The binder covered a surface made of a largely nonpolar helix face, the exposed edge of a β-sheet and a neighbouring cluster of acidic side chains. This surface belonged to a Streptomyces protein of the reverse transcriptase/maturase family, whose sequence here may represent a single domain.

Target sequence: GFRPNRRAHDAIAEIVYLAQRGYEVVLEADIEACFDNIDHVALMDRLRARISDKRVLALVKAFLKAGVMHHGIAKDTLTGTPQGGILSPLLANIALSALDEHFHAQWQSLMSGKYQREKRRKTGTGNWRLVRYADDFVVLVSGPAQRAEALREQVADVLAPLGLRLSD

The starting design was a 70-residue minibinder that met the target with three helices and a short strand.

Starting sequence: QLPNDEEAILEHVYERFTPEQARDFLRRFRRRLRRASSSSSGSSRRRRRYVVVRRPDIFALLQELLEDFQ

This is the structural model for those sequences.
Amino acid sequence: GFRPNRRAHDAIAEIVYLAQRGYEVVLEADIEACFDNIDHVALMDRLRARISDKRVLALVKAFLKAGVMHHGIAKDTLTGTPQGGILSPLLANIALSALDEHFHAQWQSLMSGKYQREKRRKTGTGNWRLVRYADDFVVLVSGPAQRAEALREQVADVLAPLGLRLSD
Amino acid sequence: QLPNDEEAILEHVYERFTPEQARDFLRRFRRRLRRASSSSSGSSRRRRRYVVVRRPDIFALLQELLEDFQ
């Protein structure tokens, strides 16, 4: 059956599932309120990859123009209580799907096979998975804690072209 | 009666949480991760950039959150 609005439930389940499999180290970070400097071109490029309806694209462009005047979603993440932001959950998901893509590609390339994961575990390289719902995310790591620190830099690098920054 | 193991946690979440409650739970979980990994309680003026937490802490946090979330 079809069950809409279960994505947050699925994120919780993934955290529990990964914890059961030895993903014991967690990278937790917030996206800073530097969202005022969001790169609209990069964001719209990501949107066009998912939506072909020009009326919707025009509406989003108009929304982004208004959002710049109201300091955007990044302010909400800085407070730790996302509220009052003018960017919709849709735009947050479009922007942050860049994280999904990055970590999925790493998983498929480096960690998809049981032997690959075992070798990475034995050598101390580690294995990791992103769990995200909207602007709430963590990276769960099976490996040394230093890996989570290195992964923070990867997250920052993925977000930078979109004008998004992690809180200091 | 609150669940106290991993399987019961998932059953509770899928049977009892609305989408809004599930999102709120995730936010509380993230806040609790920061508290669990902090060696100092004096840094209230500054948000943590990231944290590292081990498995025993993760399950304890999930269980505590389910009990508190009621």

All structures and binding outcomes below were computed, and none was measured. Each variant was made from the best design so far, called the incumbent, and compared with it.

## Variant 1: R46Y+V52I+R55K

In the binder, loop residue Arg46 had no stable contact, strand residue Val52 lay against target Ala145, and Arg55 in helix 3 rested on target Glu24. One would have expected this variant to bind about as tightly as the incumbent, which stayed. Ile52 also reached target Val25 and Lys55 added target Gln20, while Tyr46 found no partner. These conservative interface changes probably offered too little to matter.

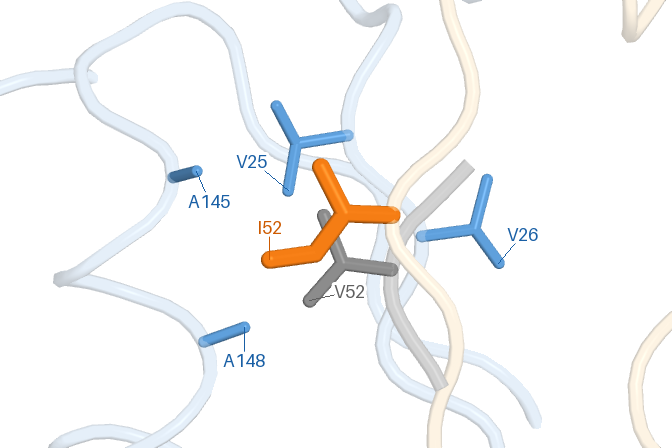
V52I among target Val25, Val26, Ala145 and Ala148, with the old side chain gray, the new one orange and target residues blue. In every panel, a dashed line is a polar contact in that particular model; the text goes by what most predictions agree on, which may be fewer bonds.

## Variant 2: R47Y+Y50W+V53A

Binder Arg47 sat unengaged in the loop. On the strand, Tyr50 touched target Glu149 and Arg152, and Val53 paired its backbone with target Val26. Had these mutations gone ahead, the incumbent would have been matched in predicted binding, so it stayed. Tyr47 met target Glu149 and Trp50 covered target Leu27, Ala148 and Glu149, but Ala53 lost the backbone bond. Gains and losses may have cancelled.

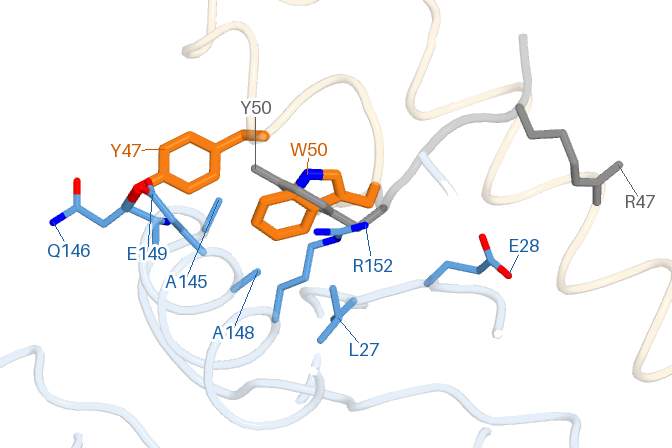
Y50W and R47Y near target Leu27, Ala148, Glu149 and Arg152.

## Variant 3: P19E+V53M+I58L

Binder Pro19, at the start of helix 2, touched target Asn5 and His9. Val53 paired with target Val26, and Ile58 in helix 3 contacted target Ala19, Glu24 and Val26. Against the target, this variant was predicted to perform better than the incumbent, and it took over.

Glu19 lay against target Arg7 and hydrogen-bonded to target Tyr133 and the Ala8 backbone. Met53 paired with target Glu24 and rested its side chain on target Val26, while Leu58 made only light contact. A carboxylate can accept hydrogen bonds that a proline side chain cannot, a plausible source of the gain, although no mutation was tested alone.

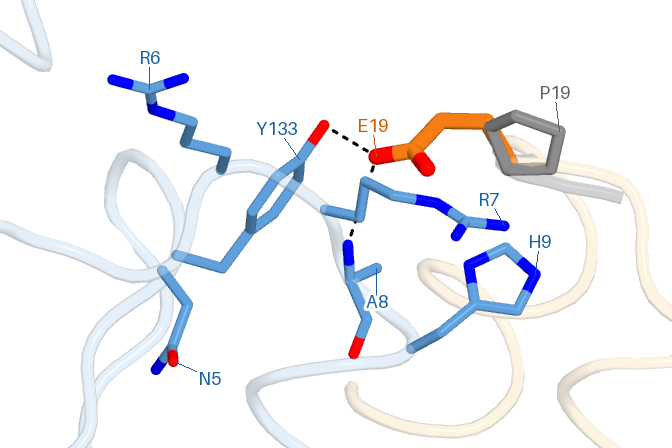
P19E beside target Asn5, Arg7, Ala8, His9 and Tyr133.

## Variant 4: L26V+R34K

In binder helix 2, Leu26 sat loosely among target Ala11, Ile12, Ile15, Tyr133 and Asp136, and Arg34 formed salt bridges with target Glu28 and Asp30. The computed verdict was that binding worsened, and the variant was dropped. Val26 contacted only target Ile12, and Lys34 kept the bridge to target Asp30 but not to Glu28. Valine, shorter and less suited to helices, may have filled the site poorly, though its effect was not isolated.

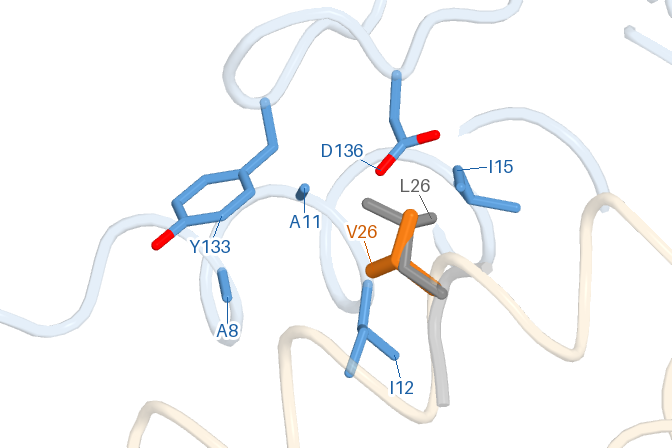
L26V among target Ala8, Ala11, Ile12, Ile15 and Tyr133.

## Variant 5: F29M+R30W+R49M

In binder helix 2, Phe29 touched target Ile15, while Arg30 bridged to target Glu28, Asp30 and Asp136 and hydrogen-bonded to nearby backbone. Loop residue Arg49 lay against the like-charged target Arg152. One would have expected binding about as tight as the incumbent's, so nothing was carried forward.

Trp30 lay on target Ile15, Asp136, Phe137 and Val138, Met29 added target Ile12, and Met49 paired its backbone with target Glu28. Nonpolar packing and relief of charge repulsion may have compensated for the lost salt bridges.

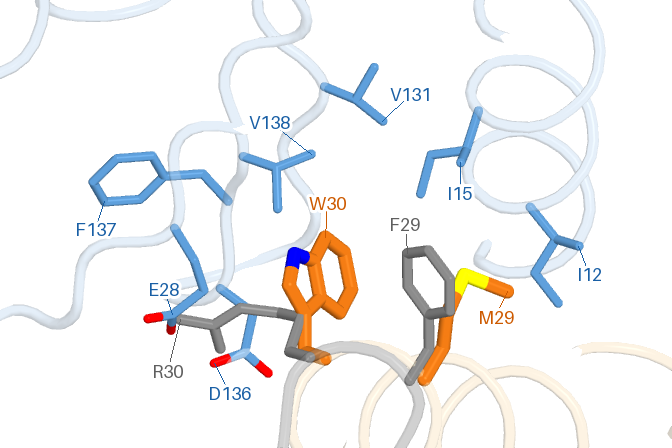
R30W and F29M with target Ile12, Ile15, Asp136, Phe137 and Val138.

## Variant 6: E19I+R49D

Binder Glu19 hydrogen-bonded to target Ala8 and Tyr133, and Arg49 adjoined target Arg152. Had this pair gone ahead, the incumbent would have been the better predicted binder, and it was retained. Asp49 formed a salt bridge with target Arg152, but Ile19 only grazed target His9 and the binder shifted position. Losing the glutamate's hydrogen bonds probably outweighed the new charge pair.

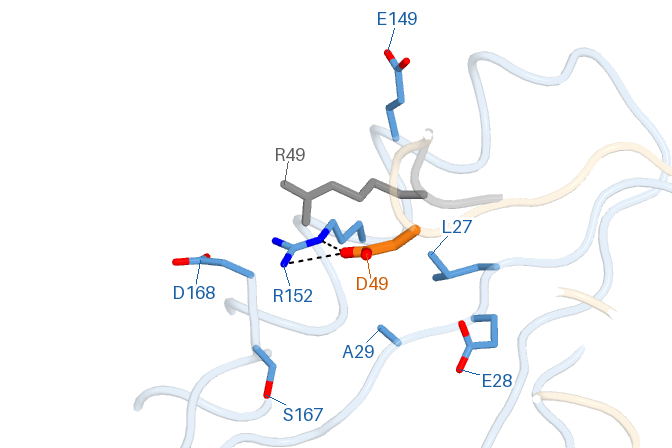
R49D near target Glu28, Ala29 and Arg152.

## Variant 7: F17S+R55H+L58W

Binder Phe17, in the loop after helix 1, bonded through its backbone to target His9. Arg55 touched target Gln20, and Leu58 brushed target Val16 and Ala19. Against the target, the variant performed far worse than the incumbent in the predictions and was discarded.

Ser17 added a hydrogen bond to target His9, His55 added one to target Glu24, and Trp58 reached target Ile15, Ala19, Val26 and Leu140. These gains did not explain the result, although tryptophan may have crowded helix 3.

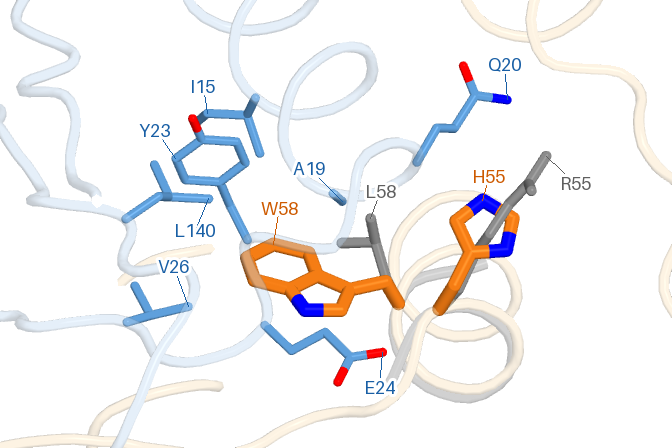
L58W and R55H with target Ile15, Ala19, Gln20, Glu24, Val26 and Leu140.

## Variant 8: Y14S+R27Y+R30K

Tyr14 in binder helix 1 touched target His9 and Ala13 and hydrogen-bonded to target Asp10. Arg27 bridged to target Asp136, and Arg30 engaged the acidic cluster. The predicted verdict was weaker binding, leaving the incumbent in place. Ser14 scarcely reached target His9, Tyr27 had no lasting contact, and Lys30 bridged to target Glu28 and Asp30 but not Asp136. Both the missing ring and the lost salt bridges could have contributed.

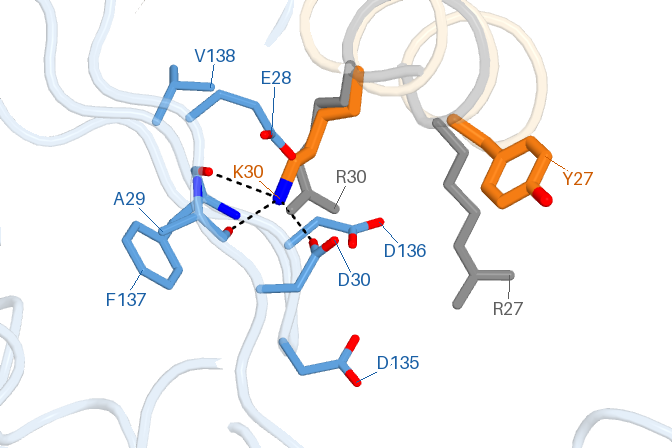
R30K and R27Y facing target Glu28, Asp30, Asp135 and Asp136.

## Variant 9: V51A+V52S

On the binder strand, Val51 paired its backbone with target Val26, and Val52 lightly touched target Glu24, Val25 and Ala145. One would have expected this variant to bind more weakly than the incumbent, and it was set aside. Ala51 and Ser52 kept the same contacts. Since valine favors β-structure, its replacements may have made the strand less stable.

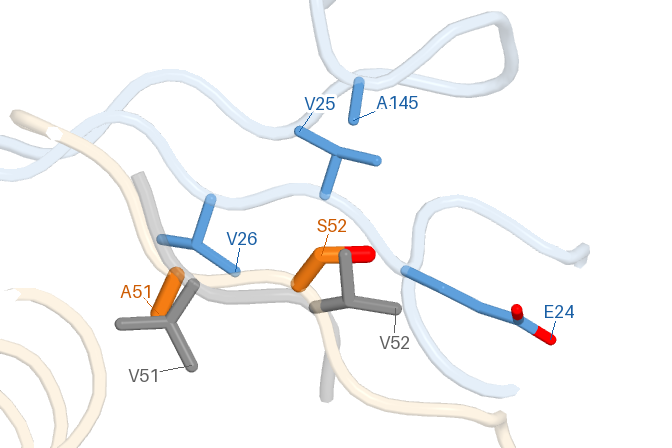
V51A and V52S alongside target Glu24, Val25, Val26 and Ala145.

## Variant 10: E19P+R30D

Binder Glu19 bonded to target Ala8 and Tyr133, while Arg30 bridged to target Glu28, Asp30 and Asp136. Had these mutations gone ahead, the incumbent would have remained the stronger computed binder, so it stayed. Pro19 merely skimmed target His9, and the binder's new Asp30 put a negative charge beside target Asp136. Repulsion and lost polar bonds were the likely costs.

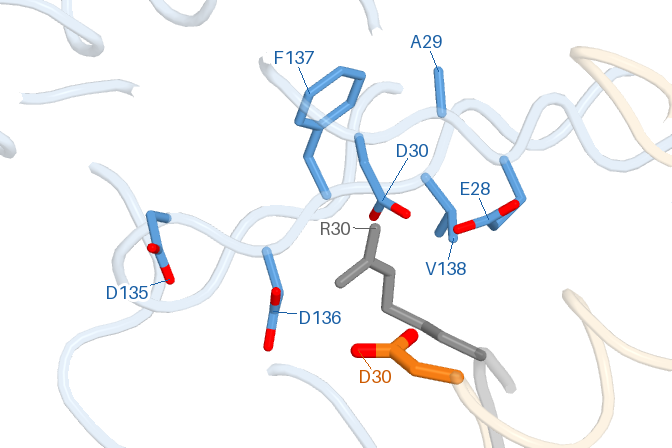
R30D facing target Glu28, Asp30, Asp135 and Asp136.

## Variant 11: L10F+A22V+Y50H

Leu10 in binder helix 1 contacted target Ile12, Ala13 and Val16, and Ala22 in helix 2 sat against target Ala8 and His9. Tyr50 covered target Val25, Ala145, Ala148 and Glu149. Against the target, the variant was modelled as performing far worse than the incumbent and was dropped.

Phe10 moved onto target Asp10 and Ala13, Val22 added target Ile12, and His50 kept only target Ala148. The larger residues may have disturbed the close fit between helices, while histidine gave up much of tyrosine's packing.

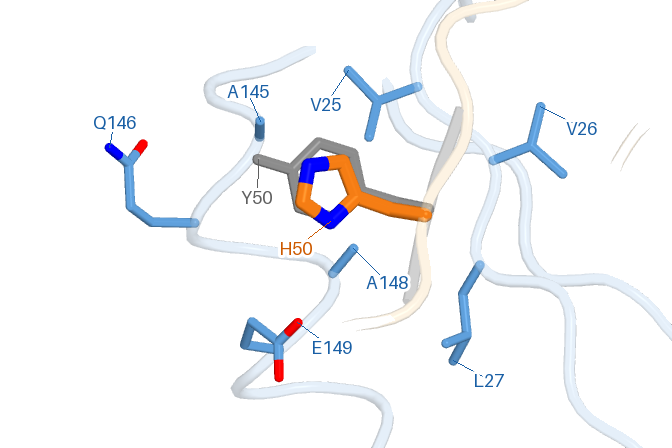
Y50H near target Val25, Ala145, Ala148 and Glu149.

## Variant 12: E6T+R27M+R54D

Glu6 in binder helix 1 touched target Val16 and hydrogen-bonded to target Gln20. Arg27 bridged to target Asp136, and loop residue Arg54 grazed target Glu24. The modelled verdict was that binding worsened, and the incumbent stayed. Thr6 preserved the glutamate's contacts, but Met27 and Asp54 had no stable partners. Removing positive charge near acidic target residues may have been responsible.

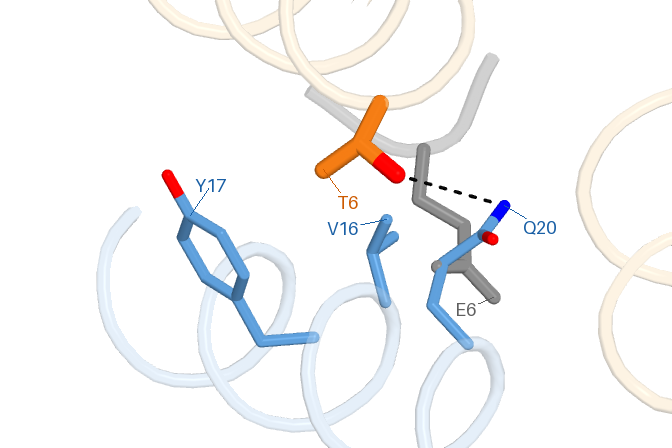
E6T beside target Val16, Tyr17 and Gln20, with the old binder laid onto the new pose.

## Variant 13: F17Y+L58F

The backbone of binder Phe17 bonded to target His9, and Leu58 lay lightly on target Val16 and Ala19. One would have expected weaker binding than the incumbent's, so neither mutation was kept. The binder's Tyr17 retained the backbone bond, and Phe58 reached target Ile15, Ala19, Val26 and Leu140, as tryptophan had. Binder Leu10 meanwhile lost target Ile12 and Val16, suggesting that a ring at position 58 gained contacts at the expense of the overall fit.

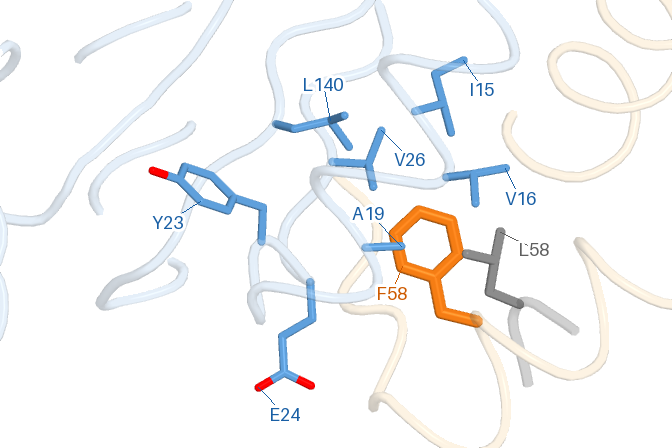
L58F among target Ile15, Val16, Ala19, Val26 and Leu140.

## Variant 14: A22E+R23H+R30K

In binder helix 2, Ala22 touched target Ala8 and His9, Arg23 bridged to target Asp135 and Asp136, and Arg30 bridged to target Glu28, Asp30 and Asp136. Had this set gone ahead, the incumbent would have been by far the better predicted binder, and it was retained.

The pose shifted, with Glu22 against target Ala8 and Ile12. His23 traded its salt bridges for a hydrogen bond to target Asp136, and Lys30 lost the bridge to target Glu28. A large charged residue in alanine's tight space, together with weaker charge pairing, was a plausible cause.

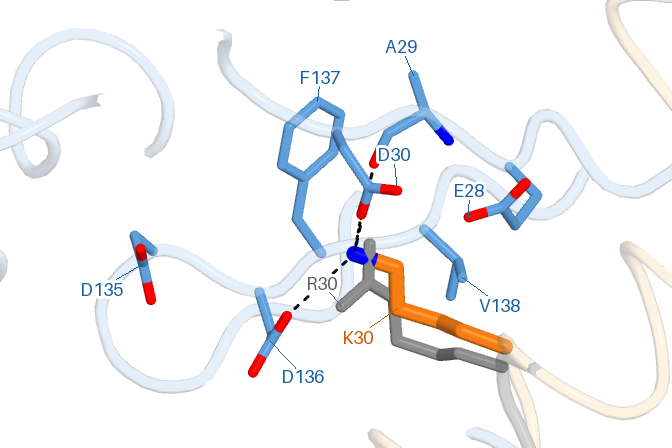
R30K with target Glu28, Asp30, Asp136, Phe137 and Val138.

## Variant 15: L10V+R49H

Binder Leu10 rested on target Ile12, Ala13 and Val16, and Arg49 sat beside the positive target Arg152. Against the target, this variant was predicted to perform better, and it became the incumbent. Val10 kept target Ala13 and Val16. His49 still touched target Arg152 and gained backbone hydrogen bonds to target Glu28 and Glu149. A mostly neutral histidine probably eased repulsion and extended the strand pairing, though valine may also have helped.

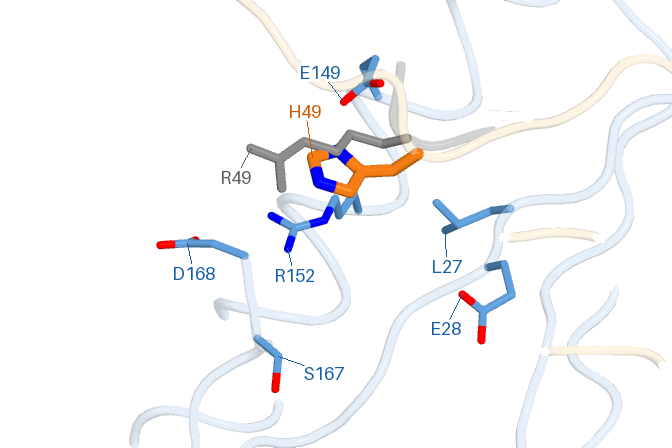
R49H near target Glu28, Glu149, Arg152 and Asp168.

## Variant 16: R27K+R34K

Binder Arg27 bridged to target Asp136, and Arg34 to target Glu28 and Asp30. The computed verdict was that binding held steady, and the arginines stayed. Lys27 kept its salt bridge, while Lys34 bridged to target Asp30 and still touched target Glu28. Positive charge seemed sufficient here, which pointed to L26V as the likelier cost in variant 4.

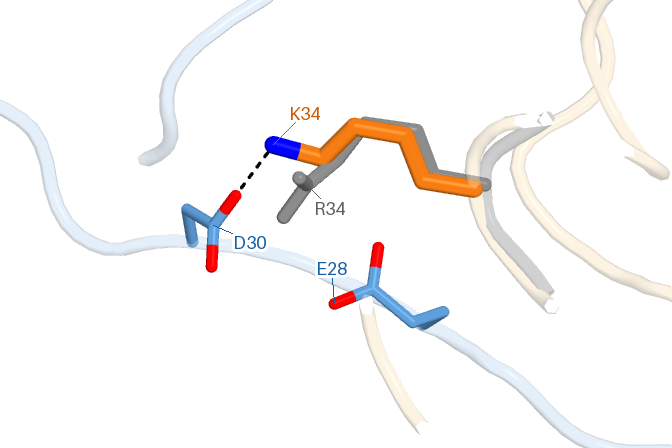
R34K opposite target Glu28 and Asp30.

## Variant 17: F17L+T18S+F59M

In the binder's loop between helices 1 and 2, Phe17 bonded through its backbone to target His9, which Thr18 only brushed. Phe59 in helix 3 had no persistent contact. One would have expected this variant to bind more tightly than the incumbent, which it replaced.

The backbones of Leu17 and Ser18 both bonded to target His9, and Met59 settled on target Ala19 and Gln20. Binder Ile9 also gained target Ala13. A better-seated loop and a flexible methionine may each have contributed.

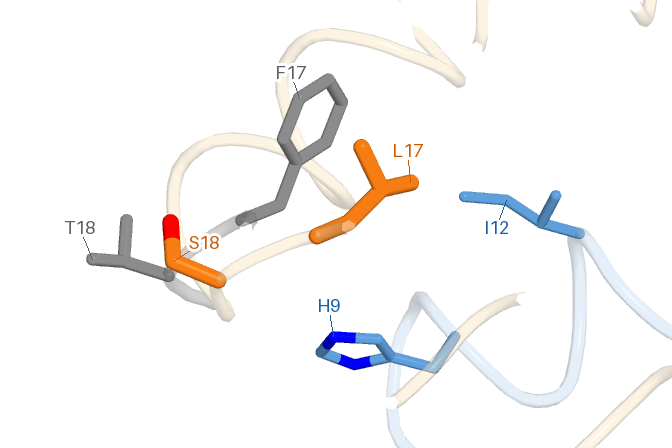
F17L and T18S beside target His9 and Ile12.

## Variant 18: E6L+A22F+M53N

Binder Glu6 touched target Tyr17, Ala22 sat against target Ala8 and His9, and Met53 paired with target Glu24. Had these mutations gone ahead, the incumbent would have been much the stronger predicted binder, so it stayed.

Leu6 lost contact, Asn53 kept the backbone pairing, and Phe22 reached target Ala8, Ala11, Ile12, Val131 and Tyr133 in a shifted pose. Every enlargement of binder Ala22 had accompanied a large decline, suggesting limited room, although none was tested alone.

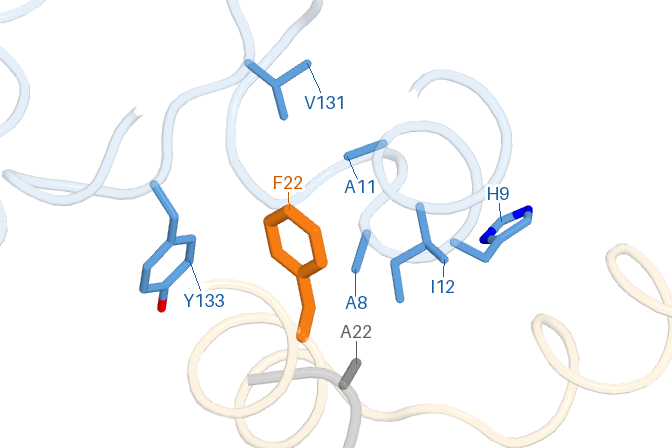
A22F among target Ala8, His9, Ala11, Ile12, Val131 and Tyr133.

## Variant 19: R34A+V52I+M53E

Binder Arg34 bridged to target Glu28 and Asp30, Val52 skimmed target Glu24, Val25 and Ala145, and Met53 paired with target Glu24. Against the target, the variant performed worse than the incumbent in the predictions and was not kept.

Ala34 made no contact, Ile52 met target Leu27, Ala148 and Glu149, and Glu53 paired with target Val26, indicating that the strand had slid. Lost salt bridges and an added negative charge near an acidic sheet edge were plausible costs.

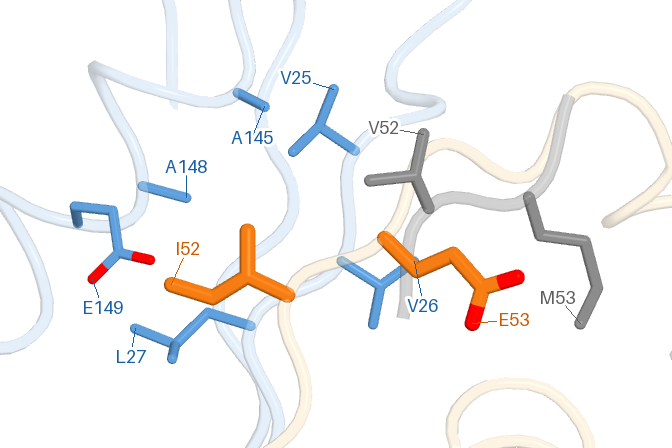
V52I and M53E near target Val26, Leu27, Ala148 and Glu149, with the old binder laid onto the new pose.

## The final design

The best design was variant 17, which also carried the mutations of variants 3 and 15, giving L10V+F17L+T18S+P19E+R49H+V53M+I58L+F59M overall. It was predicted to bind far better than the starting design, and its interface was modelled with confidence.

Final sequence: QLPNDEEAIVEHVYERLSEEQARDFLRRFRRRLRRASSSSSGSSRRRRHYVVMRRPDLMALLQELLEDFQ

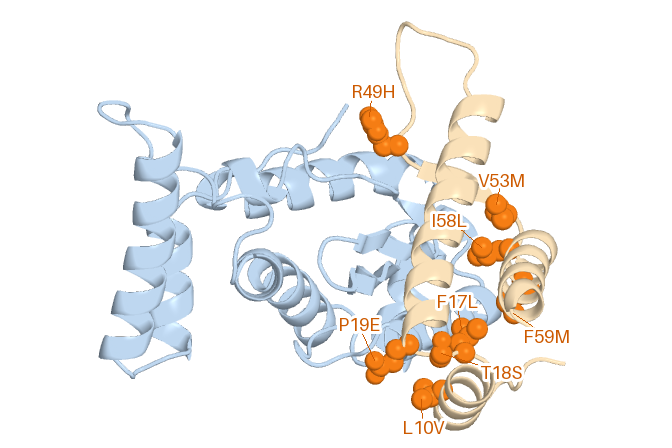
The final complex, with the target pale blue, the binder pale orange and side chains that differ from the start as orange spheres.

## What the target wanted

Because mutations always came in groups, preferences at single positions remained inferences. Along the target helix, the predictions favored moderately sized nonpolar side chains at binder Val10, Leu26, Leu58 and Met59, and a very small one at Ala22. Near that helix's start, they favored the ring and hydroxyl of binder Tyr14, a Leu17–Ser18 loop offering its backbone to target His9, and binder Glu19, which ended in a salt bridge with target Arg7.

Opposite target Glu28, Asp30 and Asp136, the predictions favored a positive face on binder helix 2, with arginine at positions 23 and 30 and either arginine or lysine at 27 and 34. Tryptophan at 30 was tolerated in one combination. At the sheet edge, they favored backbone pairing from binder His49, Val51 and Met53 to target Glu28, Val26 and Glu24, supported by a large aromatic at binder position 50 and β-branched residues at 51 and 52.

The predictions disfavored binders that enlarged Ala22, placed aromatics at 10 or 58, shortened Tyr14 or Leu26, gave up Glu19, or brought negative charge to the target's acidic patches. Extra contacts alone were a poor guide, since several bulky residues touched more of the target in variants predicted to bind more weakly.